Substitutions in a minibinder for 7,8-dihydroneopterin aldolase

The target was 7,8-dihydroneopterin aldolase from Alphaproteobacteria: MSDRIFLSNLCLYGFHGVMPEEKRLGQRFYIDLSCELDLAPAGQSDDYTRTVCYDALCQLAQEISDNGPFDLIETLGERIAQGILDRFALIRAVRVTVRKPSAPIRATLDHAGIEIRRQR

The starting design was a 94-residue minibinder: MKKLNAEEALEVIEAAMKAYENDESFEEVFEEAGVKNFKELVQQLIDNIKPVSEEERKLMDHYSSVVDEVDEAETLYKYLFLKNLRVSVKEIMR

In silico complex, binder last:
């Protein structure tokens, strides 16, 4: 399936990280979501109940982050992916990218991150 | 004791981060910028930032609430603080 609803660069402030300093300070995490579903029914009928609201996707990602903190951004990404699949029956697969620009790495770089894909 | 605007303070923060990444100290960066110390740099930035949302204001309050702890900590903690602050401030200033 090639149809997608996507979000880019969703900013969540969270306290995820292994280091005590990360859990104390918090930091910004940037999320991309790409959700696979058949968009033809909604597009042909102009019926919002036949698609997925991207505001609802944002709210779920925020809720999952707030239920942290987690040690690993892999866990954050996994929980967001599973949460999306669990809540939105229309979504058959989801790709989640988590970017961590303040990762505790002593090097000049823009960010570290993970990208996962999960499907039904 | 130079008074810095937000953009000037951010430039000093970026220079300090680069110094640490190159195994150099913050003190020379602060001296060249006319800034007394780590805490003064952070306070000058926070005082000159104008948050546009309650969430942003709470975040600046959070940084202010931990700065004394960080100021007394190892350089790694200061570096992580500056990385966090830089990202947040760039979002506000954008």
């Amino acid at each position: 399936m090639s149809d997608r609803i996507f979000l880019s660069n969703l900013c969540l402030y969270g306290f995820h990280g292994v280091m005590p300093e990360e859990k104390r300070l918090g930091q910004r995490f940037y999320i991309d979501l790409s959700c696979e579903l058949d968009l033809a029914p909604a597009g042909q009928s102009d019926d919002y109940t036949r698609t997925v609201c991207y505001d609802a996707l944002c709210q779920l990602a925020q809720e999952i982050s707030d239920n942290g903190p987690f040690d690993l951004i892999e866990t954050l990404g996994e929980r967001i992916a599973q949460g999306i699949l669990d809540r939105f029956a229309l979504i058959r697969a989801v790709r989640v990218t988590v970017r961590k620009p303040s990762a505790p790495i002593r090097a000049t770089l823009d960010h570290a991150g993970i990208e996962i894909r999960r499907q039904r | 004791m130079k008074k810095l605007n937000a953009e000037e303070a951010l430039e000093v923060i970026e220079a300090a981060m680069k110094a640490y990444e190159n195994d150099e100290s913050f003190e020379e960066v602060f001296e060249e910028a006319g800034v007394k110390n780590f805490k003064e740099l952070v306070q000058q930035l926070i005082d000159n930032i104008k948050p546009v949302s309650e969430e942003e204001r709470k975040l600046m309050d959070h940084y202010s609430s931990v700065v004394d702890e960080v100021d007394e900590a190892e350089t790694l903690y200061k570096y992580l603080f500056l990385k966090n602050l830089r990202v947040s401030v760039k979002e506000i200033m954008r």

The site included a target helix bearing Glu21, Arg24 and Leu25, strands bearing Tyr13, Arg28 and Tyr30, and a loop from Pro101 to Asp110. The binder laid its fourth and fifth helices across this surface, while the end of its first helix met the loop near target Arg106. All structures and changes in binding described here were computed, not measured. Each step altered the baseline, the best design up to that point.

The first step put phenylalanine in place of binder His62 and alanine in place of Val70. Predicted affinity was far lower. The new ring lay against target Phe15 and Leu25 but could not keep histidine's hydrogen bond to the Leu25 backbone, and alanine lost valine's marginal contact with that leucine. Either change could have been responsible.

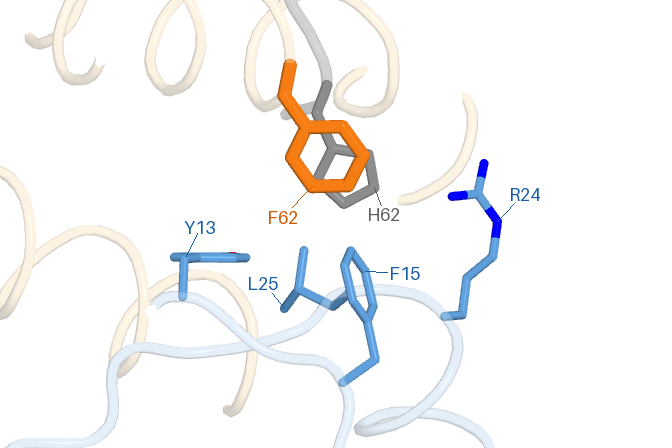
Phenylalanine (orange) in place of binder His62 (gray), with target Tyr13, Phe15, Arg24 and Leu25 in blue. Throughout, dashed lines are the polar contacts of just the one model drawn; only those that persist from model to model count as bonds in the text.

With leucine in place of binder Glu21, tyrosine in place of Val66 and valine in place of Leu80, the design ranked far lower than the baseline. Leu21 gained a backbone hydrogen bond to target Arg106 but lost the bond to Thr108, and Tyr66 reached target Arg24 and Leu25. The shorter Val80 no longer rested against target Met19 and Pro104, which may have left a gap.

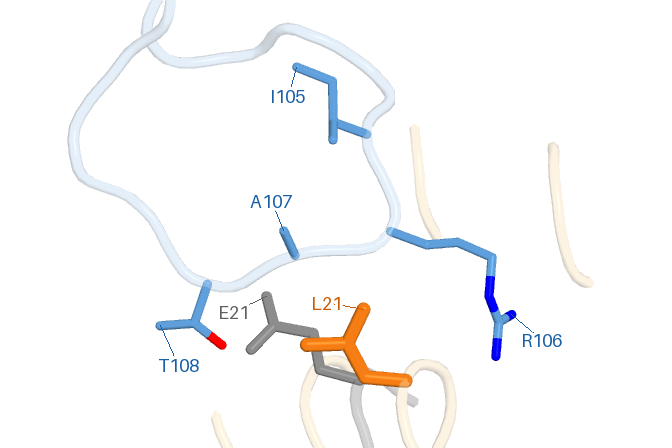
Leucine in place of binder Glu21, with target Arg106, Ala107 and Thr108.

Histidine in place of binder Glu21 and glutamate in place of Lys83 were together expected to reduce affinity. His21 only grazed target Thr108. Lysine had donated hydrogen bonds to the backbone of target Ala103 and Ile105, which a carboxylate cannot do, and Glu83 bonded only to target Ser102. Binder Tyr20 and Asp23 also lost their hold on target Arg106.

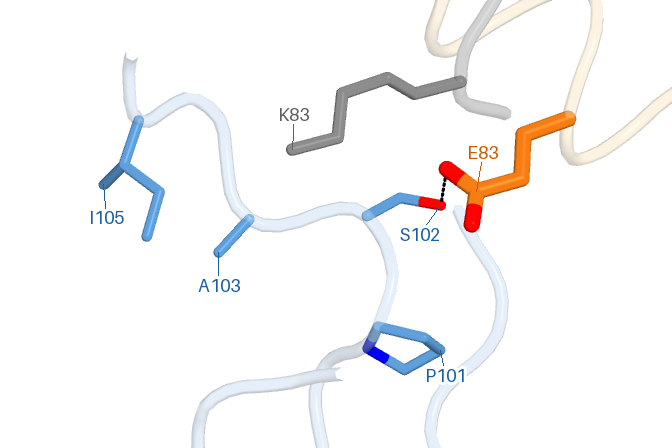
Glutamate in place of binder Lys83, with target Ser102, Ala103 and Ile105.

Next came serine in place of binder Asp23, isoleucine in place of Lys83 and histidine in place of Val87, which scored far below the baseline. The salt bridge to target Arg106 became a hydrogen bond, and isoleucine had no polar tip to offer the loop backbone. His87 bonded to target Tyr30, but binder Glu91 lost that same partner, and binder Ser88 lost its bond to target Arg28.

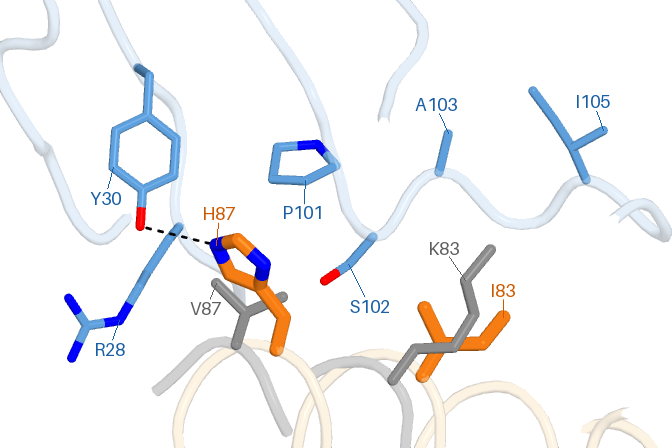
Histidine in place of binder Val87 and isoleucine in place of Lys83, with target Arg28, Tyr30 and Ser102.

Pairing histidine in place of binder Glu21 with phenylalanine in place of His62 reduced predicted binding. This time His21 kept the hydrogen bond to target Thr108 and lay along Arg106 and Ala107. Phe62 again exchanged a backbone hydrogen bond for nonpolar contact with target Leu25. These modest differences did not clearly explain the decline.

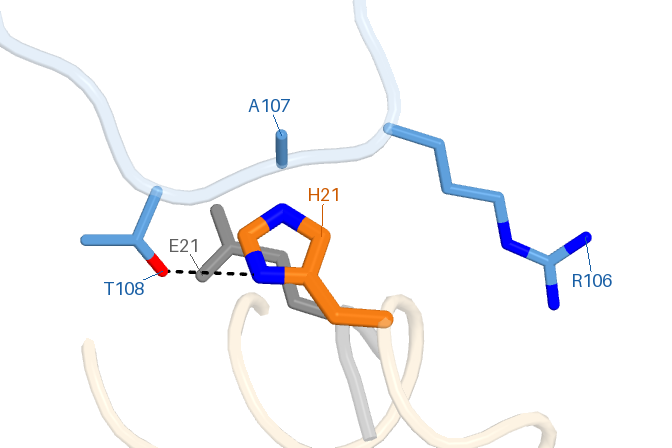
Histidine in place of binder Glu21, with target Arg106, Ala107 and Thr108.

The sixth step combined isoleucine in place of binder Glu21, glutamine in place of Glu69 and threonine in place of Lys83. It ranked lower. Ile21, like leucine, bonded to target Arg106 through its backbone but gave up Thr108. The neutral Gln69 lost the salt bridge to target Arg24. Thr83 bonded to target Ser102 but was apparently too short to reach Ala103 and Ile105.

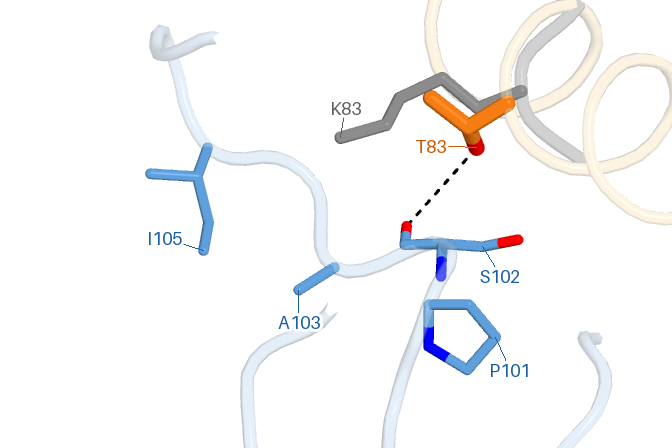
Threonine in place of binder Lys83, with target Ser102, Ala103 and Ile105.

With asparagine in place of binder Asp23 and phenylalanine in place of Leu80, predicted affinity was higher. Leucine had touched target Met19 and Pro104, whereas the larger ring met target Glu21, Glu22, Leu25, Gln27, Ser102 and Pro104. Filling this space between the target's helix and loop probably drove the gain, though it was not tested alone. Asn23 held target Arg106 by a hydrogen bond instead of a salt bridge. Both substitutions entered the baseline.

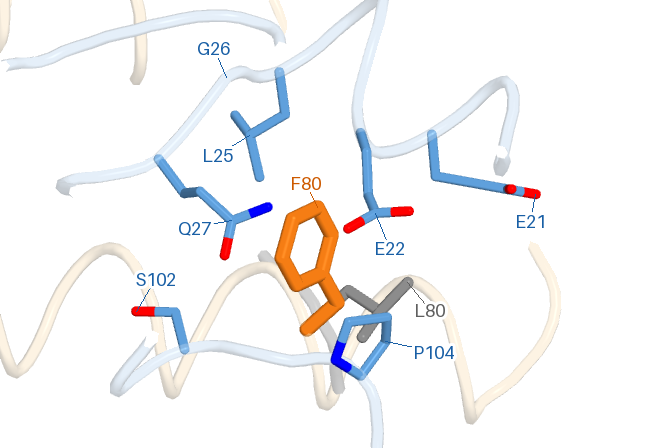
Phenylalanine in place of binder Leu80, with target Glu21, Leu25, Gln27 and Pro104.

That design then received threonine in place of Lys18, isoleucine in place of Phe81 and histidine in place of Lys83. Predicted binding was greatly reduced. Thr18 lost only a glancing contact with target Thr108, and Ile81 still met target Leu25. His83 stayed beside target Ser102 but lost the hydrogen bonds to it and to Ala103, plausibly the main cost.

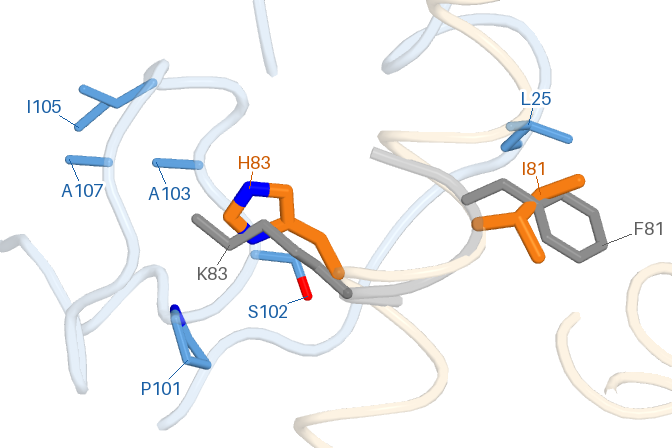
Histidine in place of binder Lys83 and isoleucine in place of Phe81, with target Leu25, Ser102 and Ala103.

A design with glutamate in place of Asn23, histidine in place of Phe80 and arginine in place of Phe81 scored far below the baseline. Glu23 restored the salt bridge to target Arg106. His80 bonded to the backbone of target Gly26 and Ser102 but lost Glu22 and Pro104, while Arg81 set a charged side chain against target Leu25. The added polar bonds may not have repaid the cost of burying polar groups where phenyl rings had been.

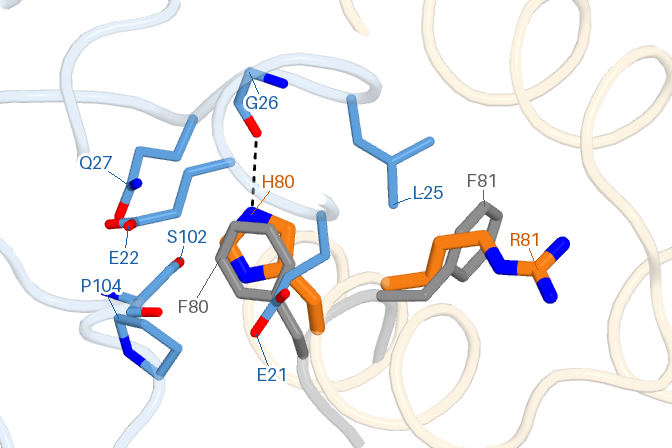
Histidine in place of binder Phe80 and arginine in place of Phe81, with target Leu25, Gly26, Ser102 and Pro104.

Aspartate in place of binder Glu74, together with leucine in place of Tyr77, was expected to reduce affinity sharply. Asp74, in a binder loop, brought its negative charge close to target Glu21. Leu77 kept tyrosine's partners, target Glu21 and Leu25, but binder Tyr63 and Asn84 lost contact with that leucine. Repulsion and looser packing could both have contributed.

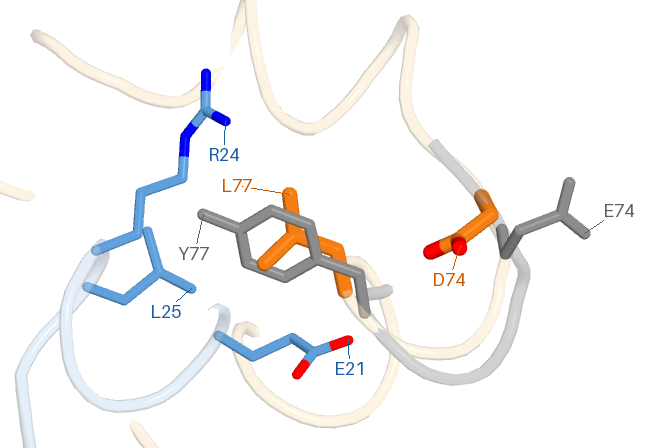
Leucine in place of binder Tyr77 and aspartate in place of Glu74, with target Glu21, Arg24 and Leu25.

The eleventh step put glutamine in place of binder Glu21, phenylalanine in place of His62 and lysine in place of Leu76. Predicted binding improved, and all three joined the baseline. Gln21 kept the hydrogen bond to target Thr108 and added one from its backbone to Arg106. Lys76 lay against target Glu21, whose charge it complemented. Phe62 covered target Phe15 and Leu25, and binder Val70 closed in on Leu25 too. Since Phe62 had appeared in two lower-ranking designs, its value may have depended on the accompanying substitutions, or they may have supplied the gain.

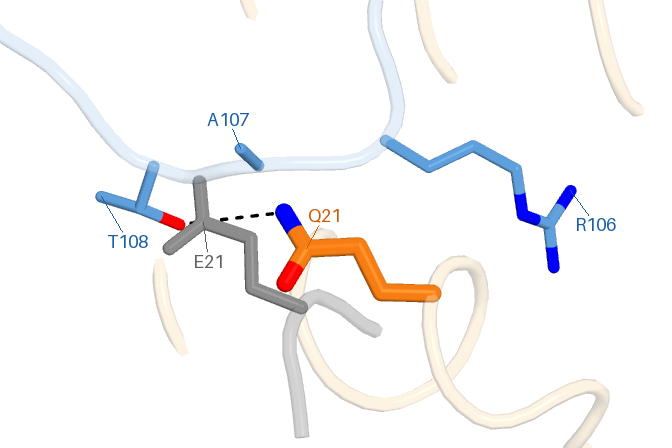
Glutamine in place of binder Glu21, with target Arg106, Ala107 and Thr108.

Threonine in place of binder Glu14, valine in place of Tyr63 and threonine in place of Lys83 gave a far lower predicted affinity. The first two positions had made only faint contacts. Lys83, however, had been bonding to the backbone of target Ala103, Ile105 and Ala107, and threonine reached only Ser102, making this the likeliest source of the loss.

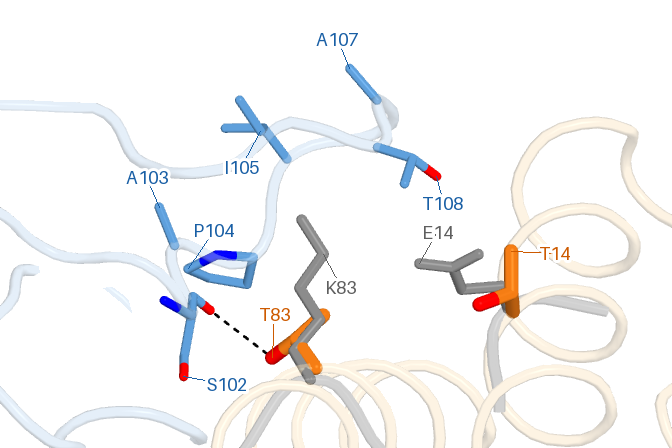
Threonines in place of binder Lys83 and Glu14, with target Ser102, Ala103, Ile105, Ala107 and Thr108.

With tryptophan in place of Asn22, tyrosine in place of Val66 and aspartate in place of Arg86, the binder ranked lower. Trp22 found no lasting partner, and Asp86 lost arginine's hydrogen bond to the backbone of target Leu109. Tyr66 again engaged target Arg24 and Leu25, but binder Val70 lost contact with Leu25, so the added bulk may merely have displaced existing packing.

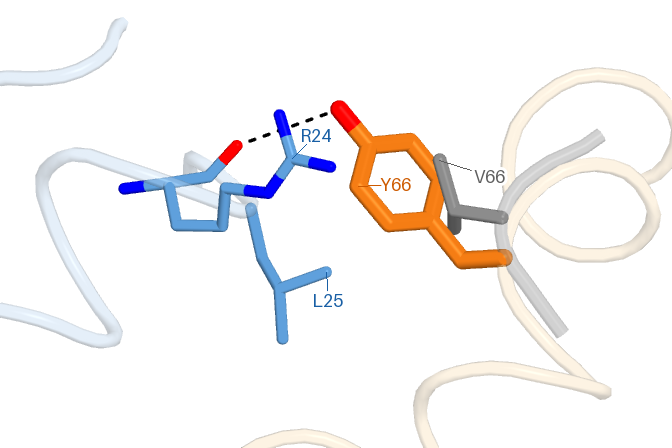
Tyrosine in place of binder Val66, with target Arg24 and Leu25.

The next step introduced threonine in place of binder Glu14, aspartate in place of Phe62 and histidine in place of Lys90. The result scored far below the baseline. Small, charged Asp62 left target Phe15 and Leu25, a nonpolar patch it seemed poorly suited to cover. His90 lost the salt bridge to target Asp110, and Thr14 made no sustained contact.

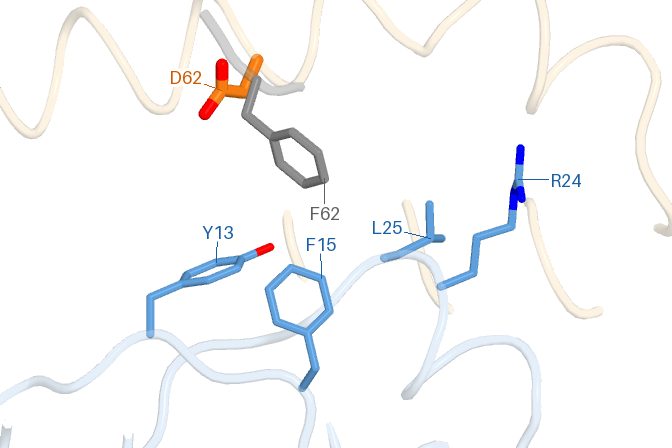
Aspartate in place of binder Phe62, with target Tyr13, Phe15, Arg24 and Leu25.

Tyrosine in place of binder Glu56 and serine in place of Arg86 reduced predicted binding. Glutamate had formed a salt bridge with target Arg28, and arginine had reached the backbone of target Leu109. Neither replacement engaged the target, suggesting that at least one of these polar links mattered.

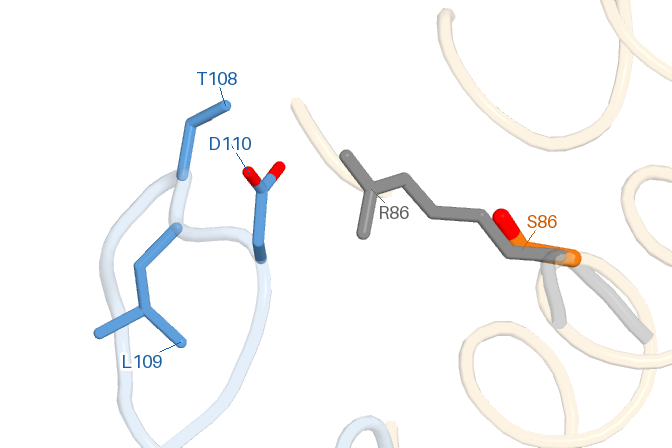
Serine in place of binder Arg86, with target Thr108, Leu109 and Asp110.

Leucines in place of binder Lys76 and Phe80 restored the starting residues at both positions, and predicted affinity was much lower. Both leucines touched target Met19, but position 76 left target Glu21, and position 80 lost target Glu22, Leu25, Gly26, Gln27 and Ser102. This supported a space-filling role for the aromatic ring, without separating it from the lysine's contribution.

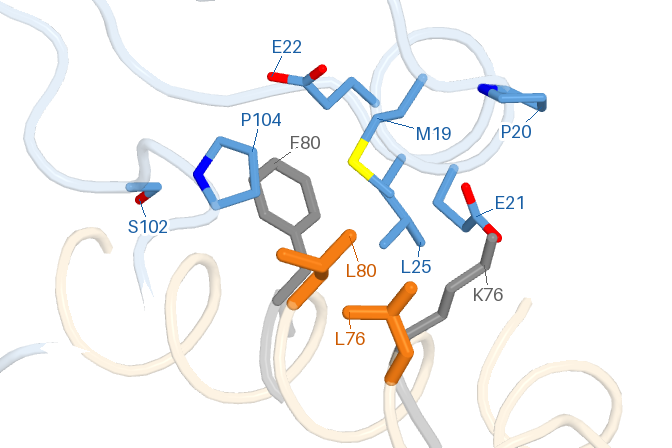
Leucines in place of binder Phe80 and Lys76, with target Met19, Glu21, Leu25 and Pro104.

Leucine in place of binder Phe26 and aspartate in place of Glu28 left predicted binding essentially unchanged, and the baseline was kept. Both positions lay in the binder's second helix and had no persistent contact with the target before or after. A salt bridge appeared between binder Lys76 and target Glu21, with no evident benefit.

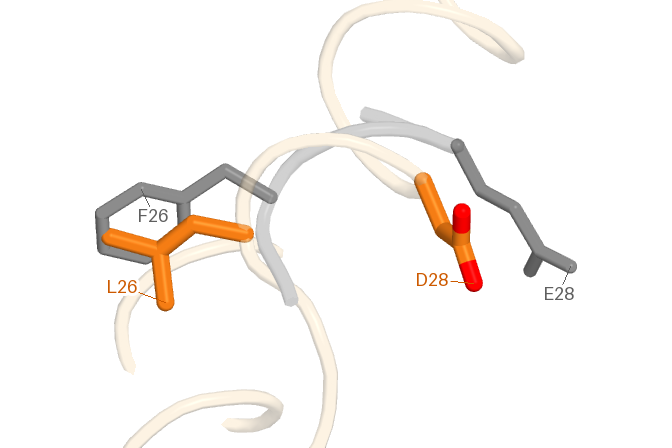
Leucine in place of binder Phe26 and aspartate in place of Glu28, with no target residue near enough to draw.

The best design was therefore that of the eleventh step, carrying Gln21, Asn23, Phe62, Lys76 and Phe80. It ranked far higher than the start, and its interface was predicted with confidence.

Its sequence was: MKKLNAEEALEVIEAAMKAYQNNESFEEVFEEAGVKNFKELVQQLIDNIKPVSEEERKLMDFYSSVVDEVDEAETKYKYFFLKNLRVSVKEIMR

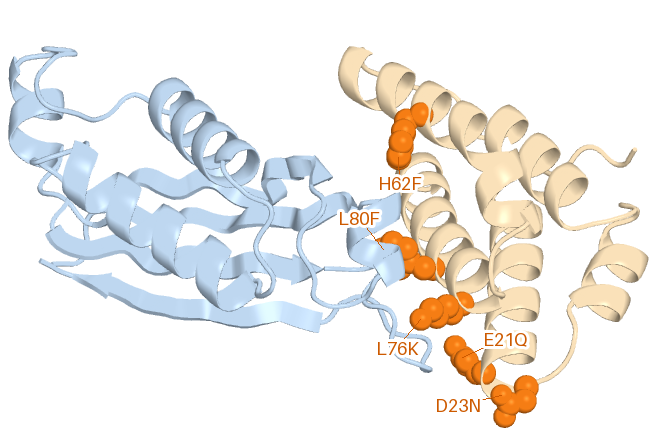
The final complex, with the target pale blue, the binder pale orange and the substituted side chains as orange spheres.

Overall, the predictions favored an interface built around the binder's fifth helix, although every step changed several residues and individual roles remained inferences. Position 80 did best with a nonpolar aromatic ring spanning target Leu25 and Pro104. Position 83 did best with lysine, a long hydrogen-bond donor able to reach the loop backbone, and every design that replaced it ranked lower. Binder Phe62, Val70 and Phe81 gave target Leu25 a nonpolar cover, while binder Lys76 and Tyr77 met target Glu21.

Around that center, the favored binder offered neutral amides at positions 21 and 23 to target Thr108 and Arg106, and glutamates at 56 and 69 to target Arg28 and Arg24. Its long, basic Arg86 and Lys90 reached the target's Leu109 backbone and Asp110. The predictions argued against smaller or polar residues at binder position 80, charged residues at 62 or 81, an acid close to target Glu21, and added bulk or hydrogen bonds that came at the expense of established contacts.